A binder for this site on TusB, a sulfurtransferase complex subunit from Acinetobacter, faces a mixed chemical problem. Aromatic and aliphatic side chains lie among acids, lysines and exposed loop backbone, so covering the hydrophobic surface also means accommodating nearby charges of both signs.

Target sequence: MSTLFLIQSDFAATPHILNKLQSLYMQDDFIILMGEAVQFITDAFLQTLNKIYLLETDCDTLMNLDIKNIEIIQYQDFAKLCIQHTRCISLK

Starting nanobody (VHH): QVQLVESGGGLVQAGDSLRLSCAASGRTIKLYDMGWFRQALGKEREFVAVIEGVTGSTYYTDSVKGRFTISRDNAKNTVYLQMNSLKPEDTAVYYCARERRGTRFYYDSEEGYDYWGQGTQVTVSS

Structure prediction before any mutation:
Amino acid sequence: MSTLFLIQSDFAATPHILNKLQSLYMQDDFIILMGEAVQFITDAFLQTLNKIYLLETDCDTLMNLDIKNIEIIQYQDFAKLCIQHTRCISLK
Amino acid sequence: QVQLVESGGGLVQAGDSLRLSCAASGRTIKLYDMGWFRQALGKEREFVAVIEGVTGSTYYTDSVKGRFTISRDNAKNTVYLQMNSLKPEDTAVYYCARERRGTRFYYDSEEGYDYWGQGTQVTVSS
Repeated sequence: MSTLFLIQSDFAATPHILNKLQSLYMQDDFIILMGEAVQFITDAFLQTLNKIYLLETDCDTLMNLDIKNIEIIQYQDFAKLCIQHTRCISLK
Repeated sequence: QVQLVESGGGLVQAGDSLRLSCAASGRTIKLYDMGWFRQALGKEREFVAVIEGVTGSTYYTDSVKGRFTISRDNAKNTVYLQMNSLKPEDTAVYYCARERRGTRFYYDSEEGYDYWGQGTQVTVSS
């Protein structure tokens, strides 16, 4: 069973939270990067993954970045991800 | 582990339609991107179509756009490829595949997928 990780940490905490995520992450897991944590999309670990989900409302500051392993989602997609996972972990 | 089984292949004439099915068992394919690839005799396996698991967005190789439609039925844990206006050039073994999570690859690359079916033969005569 896959885990859905919600990365909701503020800017100062996010480096530590991403280290924690790396220790918990398994191949089939899903990641949504939210709020201020979105500023860390270029993190080395995150860039090894096939896909990271970002809410459309969080992506204004990323408009000109050429990052290919992100998928921009709407709130309905976010809800689908949350409903379809029995294990959701918020890291903040 | 997920097991993928393709069906629906066969011999048809140019201009005919055919619908392929890919039934998954062992694990759900819900939320995972699912793709179709094909391999003609003597050629490398090539990307045909993908459907994204979360958004439902679809992408196709240029040679099949407008003729092929990928879809999914999550309740049946099944992916479909509707192939219309078939041409002899579409003759191939067709494979379905589930996206590889946790390793960065593009959706049109075989390396982006870690579970594959055994394939179903589609033969289009002129």

Residues are numbered sequentially along each chain, not by an antibody scheme. All structures and binding effects here are model predictions, and experiments might show otherwise. Each design was built on the incumbent, the best design up to that point, and compared with it.

## Design 1

For the R27L+G53E variant, predicted binding weakened. In CDR1, binder R27 had formed a salt bridge with target D28, which leucine cannot do. In CDR2, G53 had only grazed target K80. The variant could not be placed reliably, leaving the blame undivided.

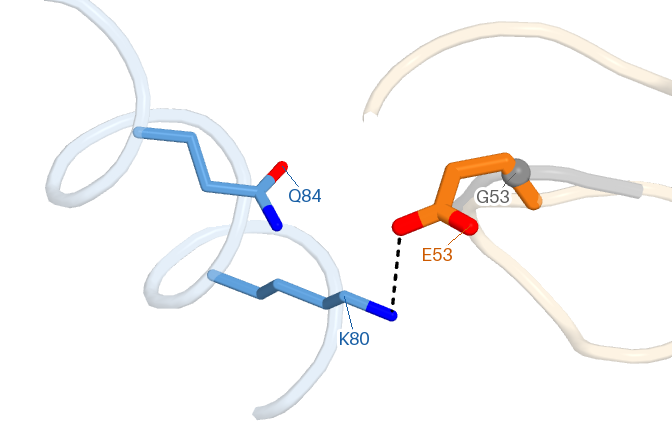
G53E near target K80 and Q84, with the old residue gray, the new one orange and the target blue. Each close-up shows one of several predicted models, with close polar atoms joined by dashes; only those that persist from model to model count as bonds in the text.

## Design 2

The binder received T55N+R101N, and the computed outcome was a decline. Binder T55 (CDR2) had hydrogen-bonded to and rested against target E71. R101 (CDR3) had lain against target D28 and F30 while bonding to the backbone of D29 and K51. No dependable complex emerged, but asparagine is probably too short for arginine's role.

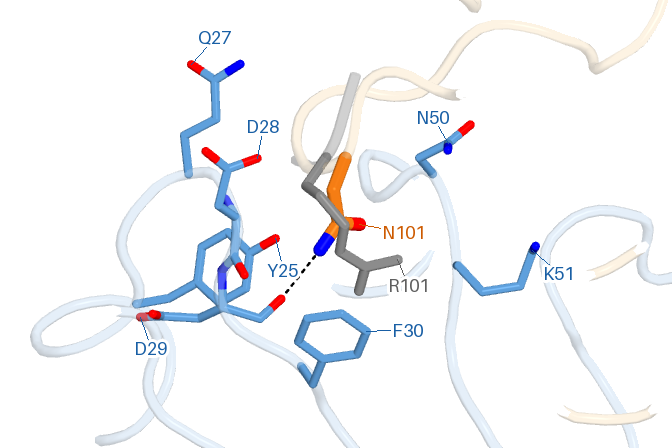
R101N with target D28, D29, F30 and K51.

## Design 3

With R101N+Y106W, modelled binding was diminished. The same arginine was lost, and binder Y106 (CDR3), which had leaned on target K68, gained a larger ring. The binding mode was uncertain, so tryptophan's own effect remained unknown.

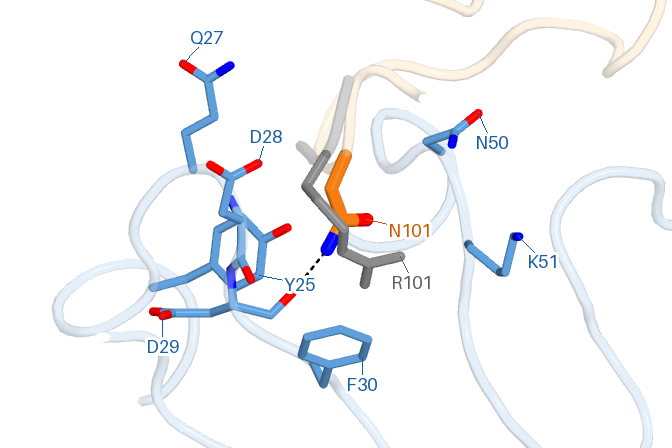
R101N beside target residues Q27 to F30.

## Design 4

The predicted effect of R101M+G102P on affinity was strongly detrimental. Binder G102 had made a backbone hydrogen bond to target N50. Proline lacks an amide hydrogen and restricts the loop, while methionine lacks arginine's donors. Either could explain why the complex was unresolved.

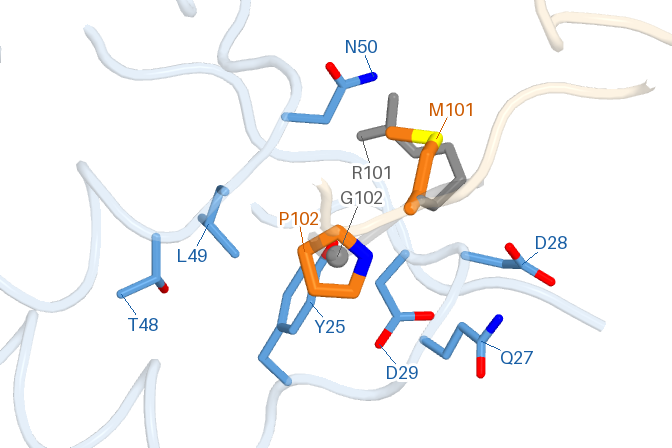
R101M+G102P near target D28, D29 and N50.

## Design 5

L31R+R101Y appeared to impair modelled binding severely. Binder L31 (CDR1) had nestled among target F30, K80, L81 and Q84. A positive charge may suit that partly hydrophobic, lysine-flanked patch poorly, but R101 was lost too, and no trustworthy geometry was available.

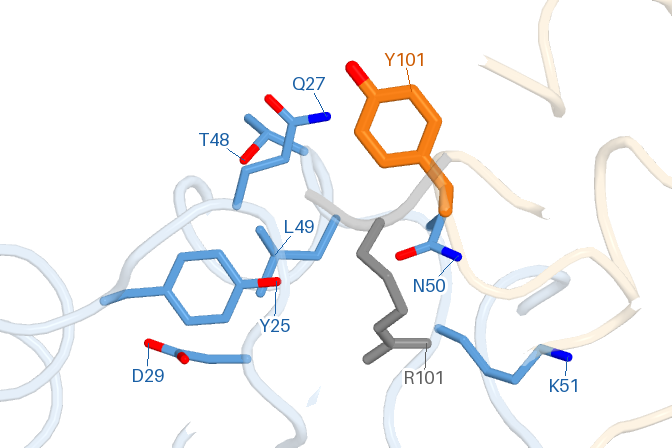
R101Y, overlaid on the earlier pose, near target Q27, D29 and K51.

## Design 6

For the R101K variant, predicted binding strength fell, and the orientation became uncertain. This single substitution kept the positive charge, so charge alone seemed insufficient. Arginine's flat guanidinium can both lie against a surface and donate hydrogen bonds in several directions, which lysine imitates poorly.

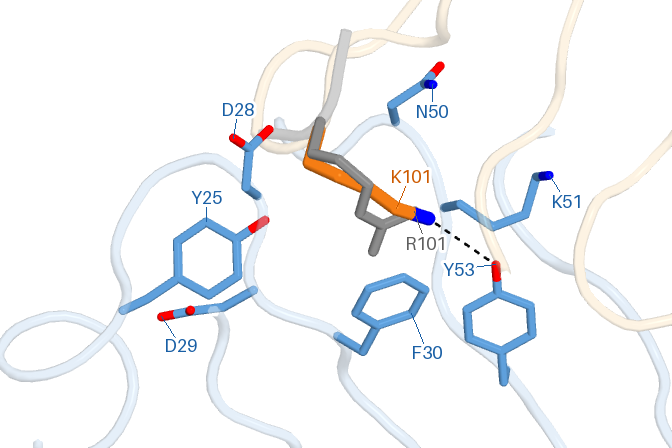
R101K among target D28, D29, F30 and K51.

## Design 7

Introducing R101Q+R104T brought a steep decline in computed binding. Besides the loss at 101, binder R104 (CDR3) had hydrogen-bonded to target Q47, paired backbones with T48 and touched N69. No convincing arrangement was found; both shorter side chains may have lacked the reach.

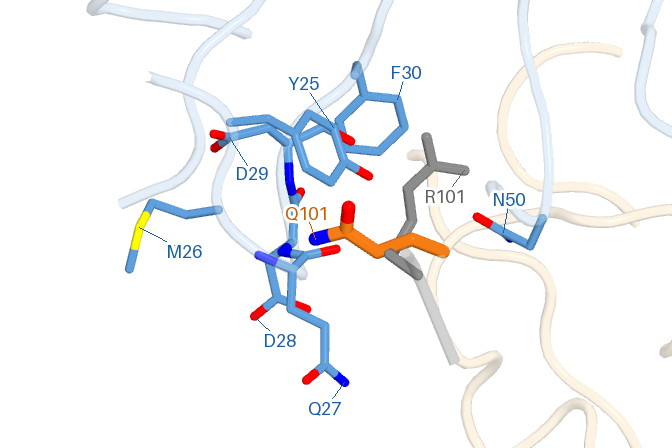
R101Q, superimposed on the earlier pose, near target D28, D29 and F30.

## Design 8

In V54Y+T55N, predicted target binding was reduced. Binder V54 (CDR2) had fitted against target Y53, D77 and L81, with a backbone bond to K80. Tyrosine may have crowded that spot, or asparagine may have disturbed the contact with target E71. The model was too uncertain to say.

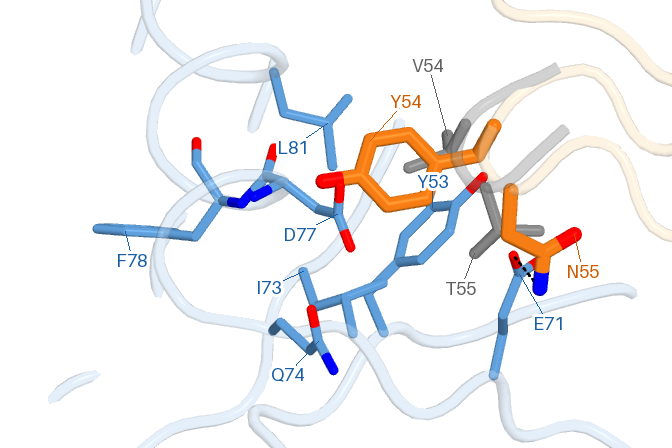
V54Y+T55N with target Y53, E71, D77 and L81.

## Design 9

The expected effect of L31W+Y32E on affinity was highly unfavorable. Binder Y32 (CDR1) had touched target F30 and bonded to the backbone of D28. Although no reliable structure resulted, glutamate would plausibly be repelled by that aspartate, and tryptophan might overfill the leucine's space.

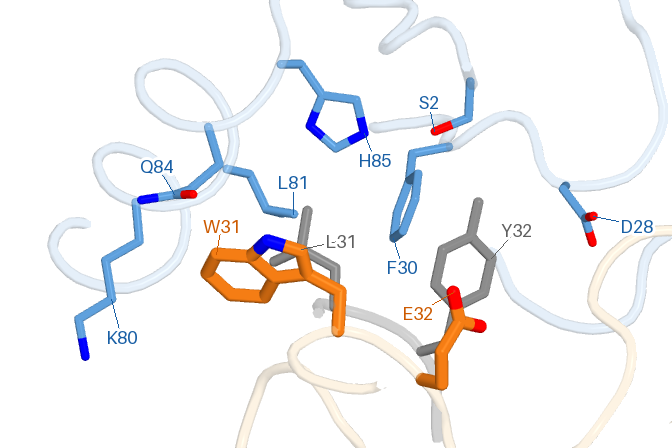
L31W+Y32E near target D28, F30, L81 and Q84.

## Design 10

K30S+Y106F appeared to improve predicted binding, and this design became the incumbent. Binder K30 (CDR1) had rested on target Q84, whereas serine hydrogen-bonded to it. F106 kept the contact with target K68, suggesting that the hydroxyl was dispensable.

Elsewhere, binder E52 gained a salt bridge with target K51, and T103 paired backbones with target N50. Hydrogen bonds from binder Y32, R100 and R104 to target D28, N50 and Q47, respectively, disappeared. Neither substitution could be credited alone.

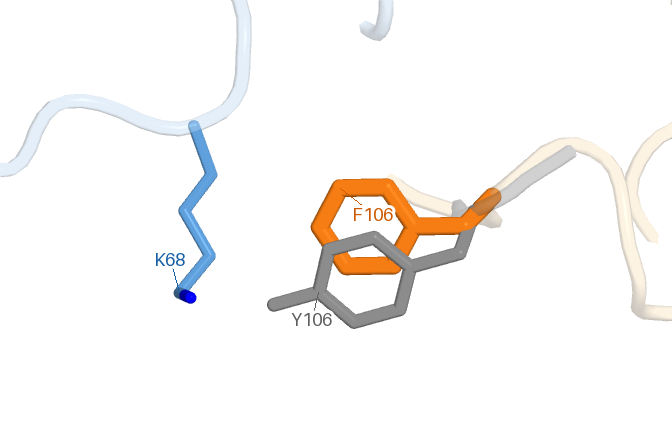
Y106F beside target K68.

## Design 11

For the L31M+F106A variant, computed binding weakened. Methionine touched the same target residues as leucine, but alanine no longer held target K68. The indirect changes of design 10 reversed, and binder G102 also lost its bond to target N50. The missing ring was a plausible cause, though it was not isolated.

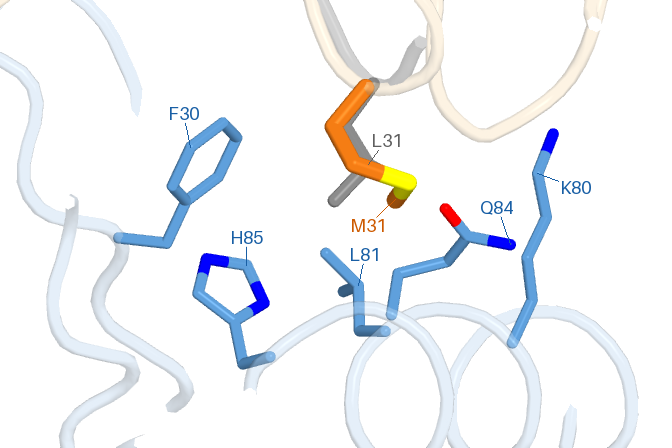
L31M among target F30, K80, L81 and Q84.

## Design 12

The binder received L31V+Y32R, and the predicted outcome was an improvement, making this the incumbent. Valine kept leucine's partners with a smaller side chain. Binder R32 still lay on target F30 and added a salt bridge with D28, apparently suiting a spot where a ring adjoins an acid.

The two substitutions shared the credit, and CDR3 adjusted as well. Binder R100 regained its backbone bond to target N50 as E99 lost its bond there. R101 exchanged its bonds to the target D29 and K51 backbone for backbone pairing with D28, and sat near the like charge of K51.

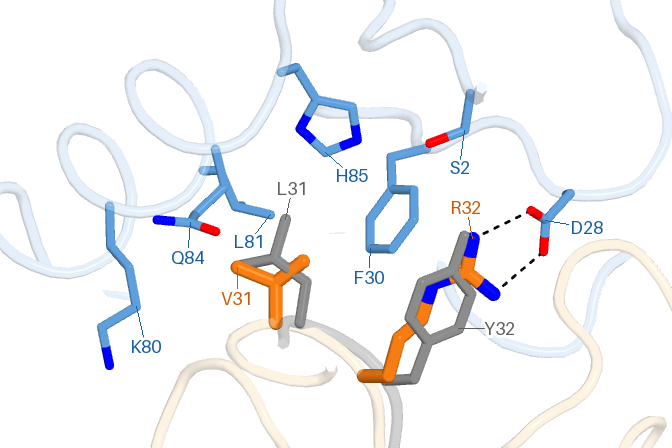
L31V+Y32R with target D28, F30, L81 and Q84.

## Design 13

With R101L, modelled binding was sharply diminished. In the incumbent, binder R101 had stretched across target D28, D29, F30, K51 and Y53, hydrogen-bonding to Y53 as well. Leucine gave no credible complex. Even with target K51 nearby, arginine's length and donors seemed to outweigh any repulsion.

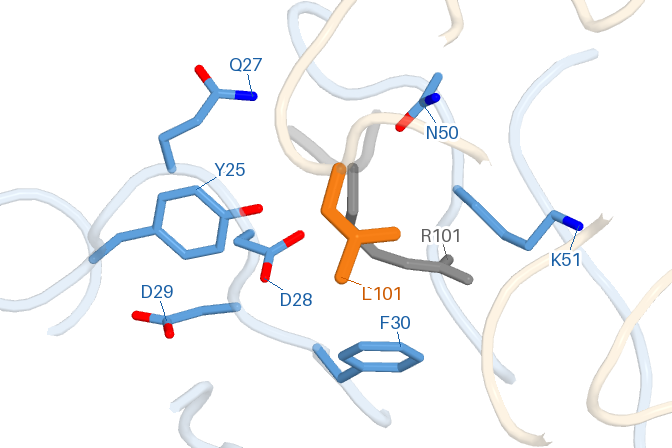
R101L, laid onto the earlier pose, near target D28, F30 and K51.

## Design 14

The computed effect of V54R+R100Y on affinity was very damaging, and the placement was unreliable. As in design 8, a large residue replaced the valine against target Y53, D77 and L81, again suggesting limited room. Binder R100 (CDR3) had bonded to target N50 through its backbone, which does not readily explain a side-chain preference.

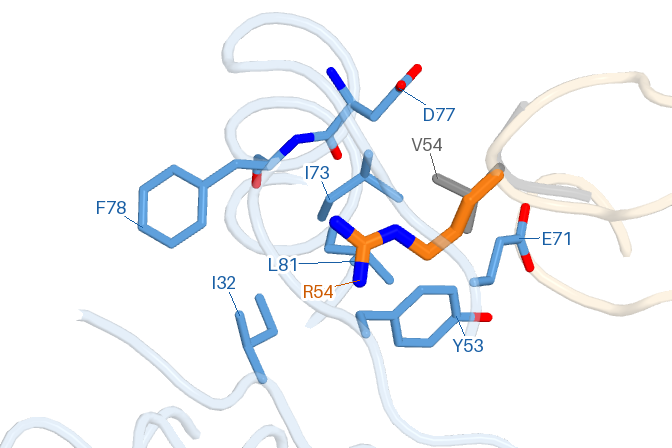
V54R, overlaid on the earlier pose, near target Y53, D77 and L81.

## Design 15

T103N+R104G appeared to impair predicted binding greatly. These CDR3 residues had paired backbones with target N50 and T48, respectively, and R104 had also pressed on T48. Such bonds depend on loop shape, which glycine may have loosened, but no well-defined complex was available to check.

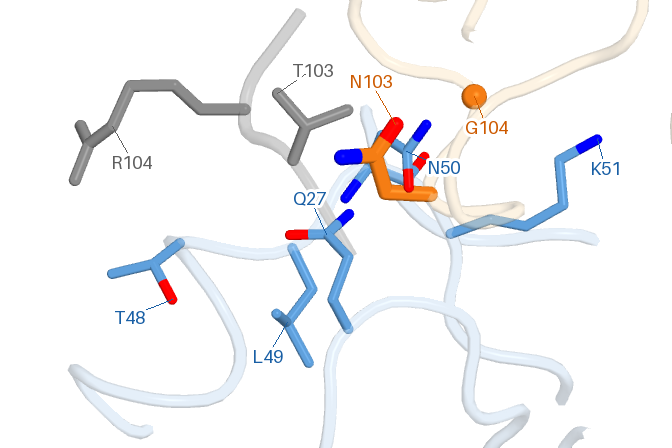
T103N+R104G, superimposed on the earlier pose, beside target T48, L49 and N50.

## Design 16

For the S30T+S57R variant, predicted binding grew stronger, and it became the incumbent. Binder S30 by then only brushed target Q84; threonine, with its extra methyl, settled against it. In CDR2, S57 had lacked a steady partner, and arginine just reached target I72. These modest contacts explained the gain only partly.

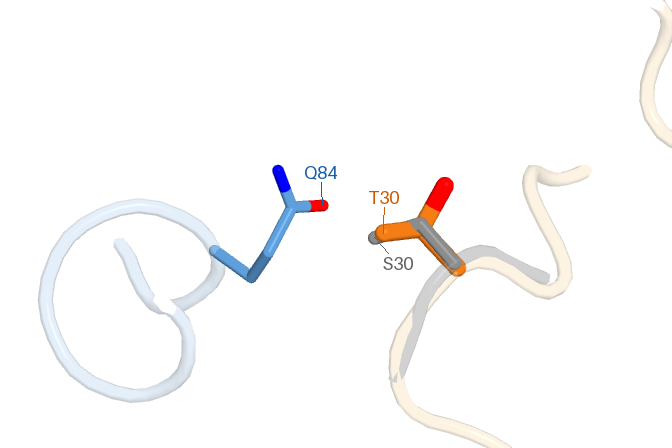
S30T beside target Q84.

## Design 17

Introducing D33Q+R100S led to a large decline in computed binding. Binder D33 (CDR1) had formed a salt bridge with target K51, albeit near the like-charged E71, and R100 had rested on target Q27 while bonding to N50. Glutamine gave up the charge and serine the reach. With the pose in doubt, their effects were inseparable.

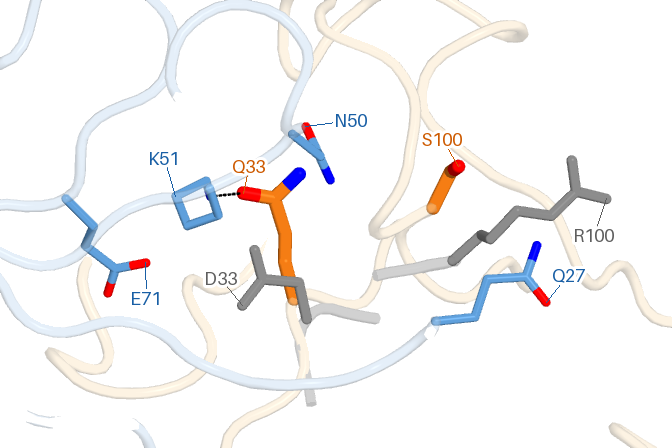
D33Q+R100S with target Q27, N50, K51 and E71.

## Design 18

With D33E, modelled binding was enhanced, and this design became the incumbent. Glutamate kept the salt bridge to target K51 without sitting close to E71, so the extra methylene probably positioned the charge better. Binder R57 now formed a salt bridge with target E71, while R32 and E52 gained hydrogen bonds to target S2 and Y53, respectively. Binder T55 lost a backbone bond to E71.

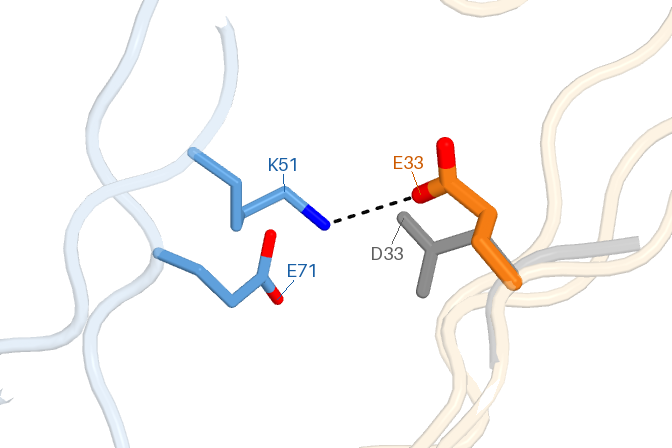
D33E with target K51 and E71.

## Design 19

The predicted effect of R101V+G102Y on affinity was strongly detrimental. Valine could hardly span arginine's surface from target D28 to Y53, and tyrosine added bulk where glycine had bonded to target N50. The complex was again indeterminate, so these explanations remained inferences.

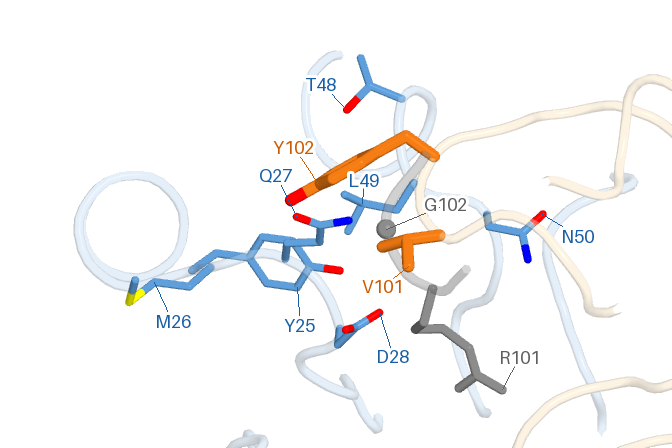
R101V+G102Y, laid onto the earlier pose, near target Q27, D28 and N50.

## The resulting nanobody

Design 18 was best overall, with a confidently modelled interface and predicted binding far better than the start's. It carried K30T+L31V+Y32R+D33E+S57R+Y106F.

Final sequence: QVQLVESGGGLVQAGDSLRLSCAASGRTITVREMGWFRQALGKEREFVAVIEGVTGRTYYTDSVKGRFTISRDNAKNTVYLQMNSLKPEDTAVYYCARERRGTRFFYDSEEGYDYWGQGTQVTVSS

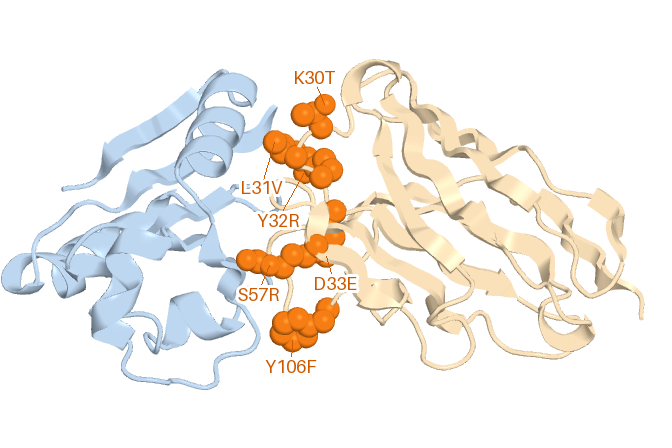
The final complex, with the target pale blue, the binder pale orange and side chains that differ from the start as orange spheres.

## What this target wants

The predictions favored arginine at binder 101, spanning target D28, F30, K51 and Y53. Every design that replaced it fared worse, including lysine and leucine alone. They also favored matched charges: binder R32 and R98 at target D28, R57 at target E71, and E33 and E52 at target K51. At position 33, glutamate outperformed aspartate directly.

Evidence elsewhere came from paired substitutions and was less decisive. It favored compact hydrophobic residues at binder 31 and 54, against target F30, Y53 and L81, a small hydroxyl-bearing residue at 30 beside target Q84, and phenylalanine at 106 against target K68. The predictions argued against very bulky residues at 31 or 54, an acid at 32, loss of the acid at 33, and remodelling binder residues 100 to 104, whose backbone followed the target around N50.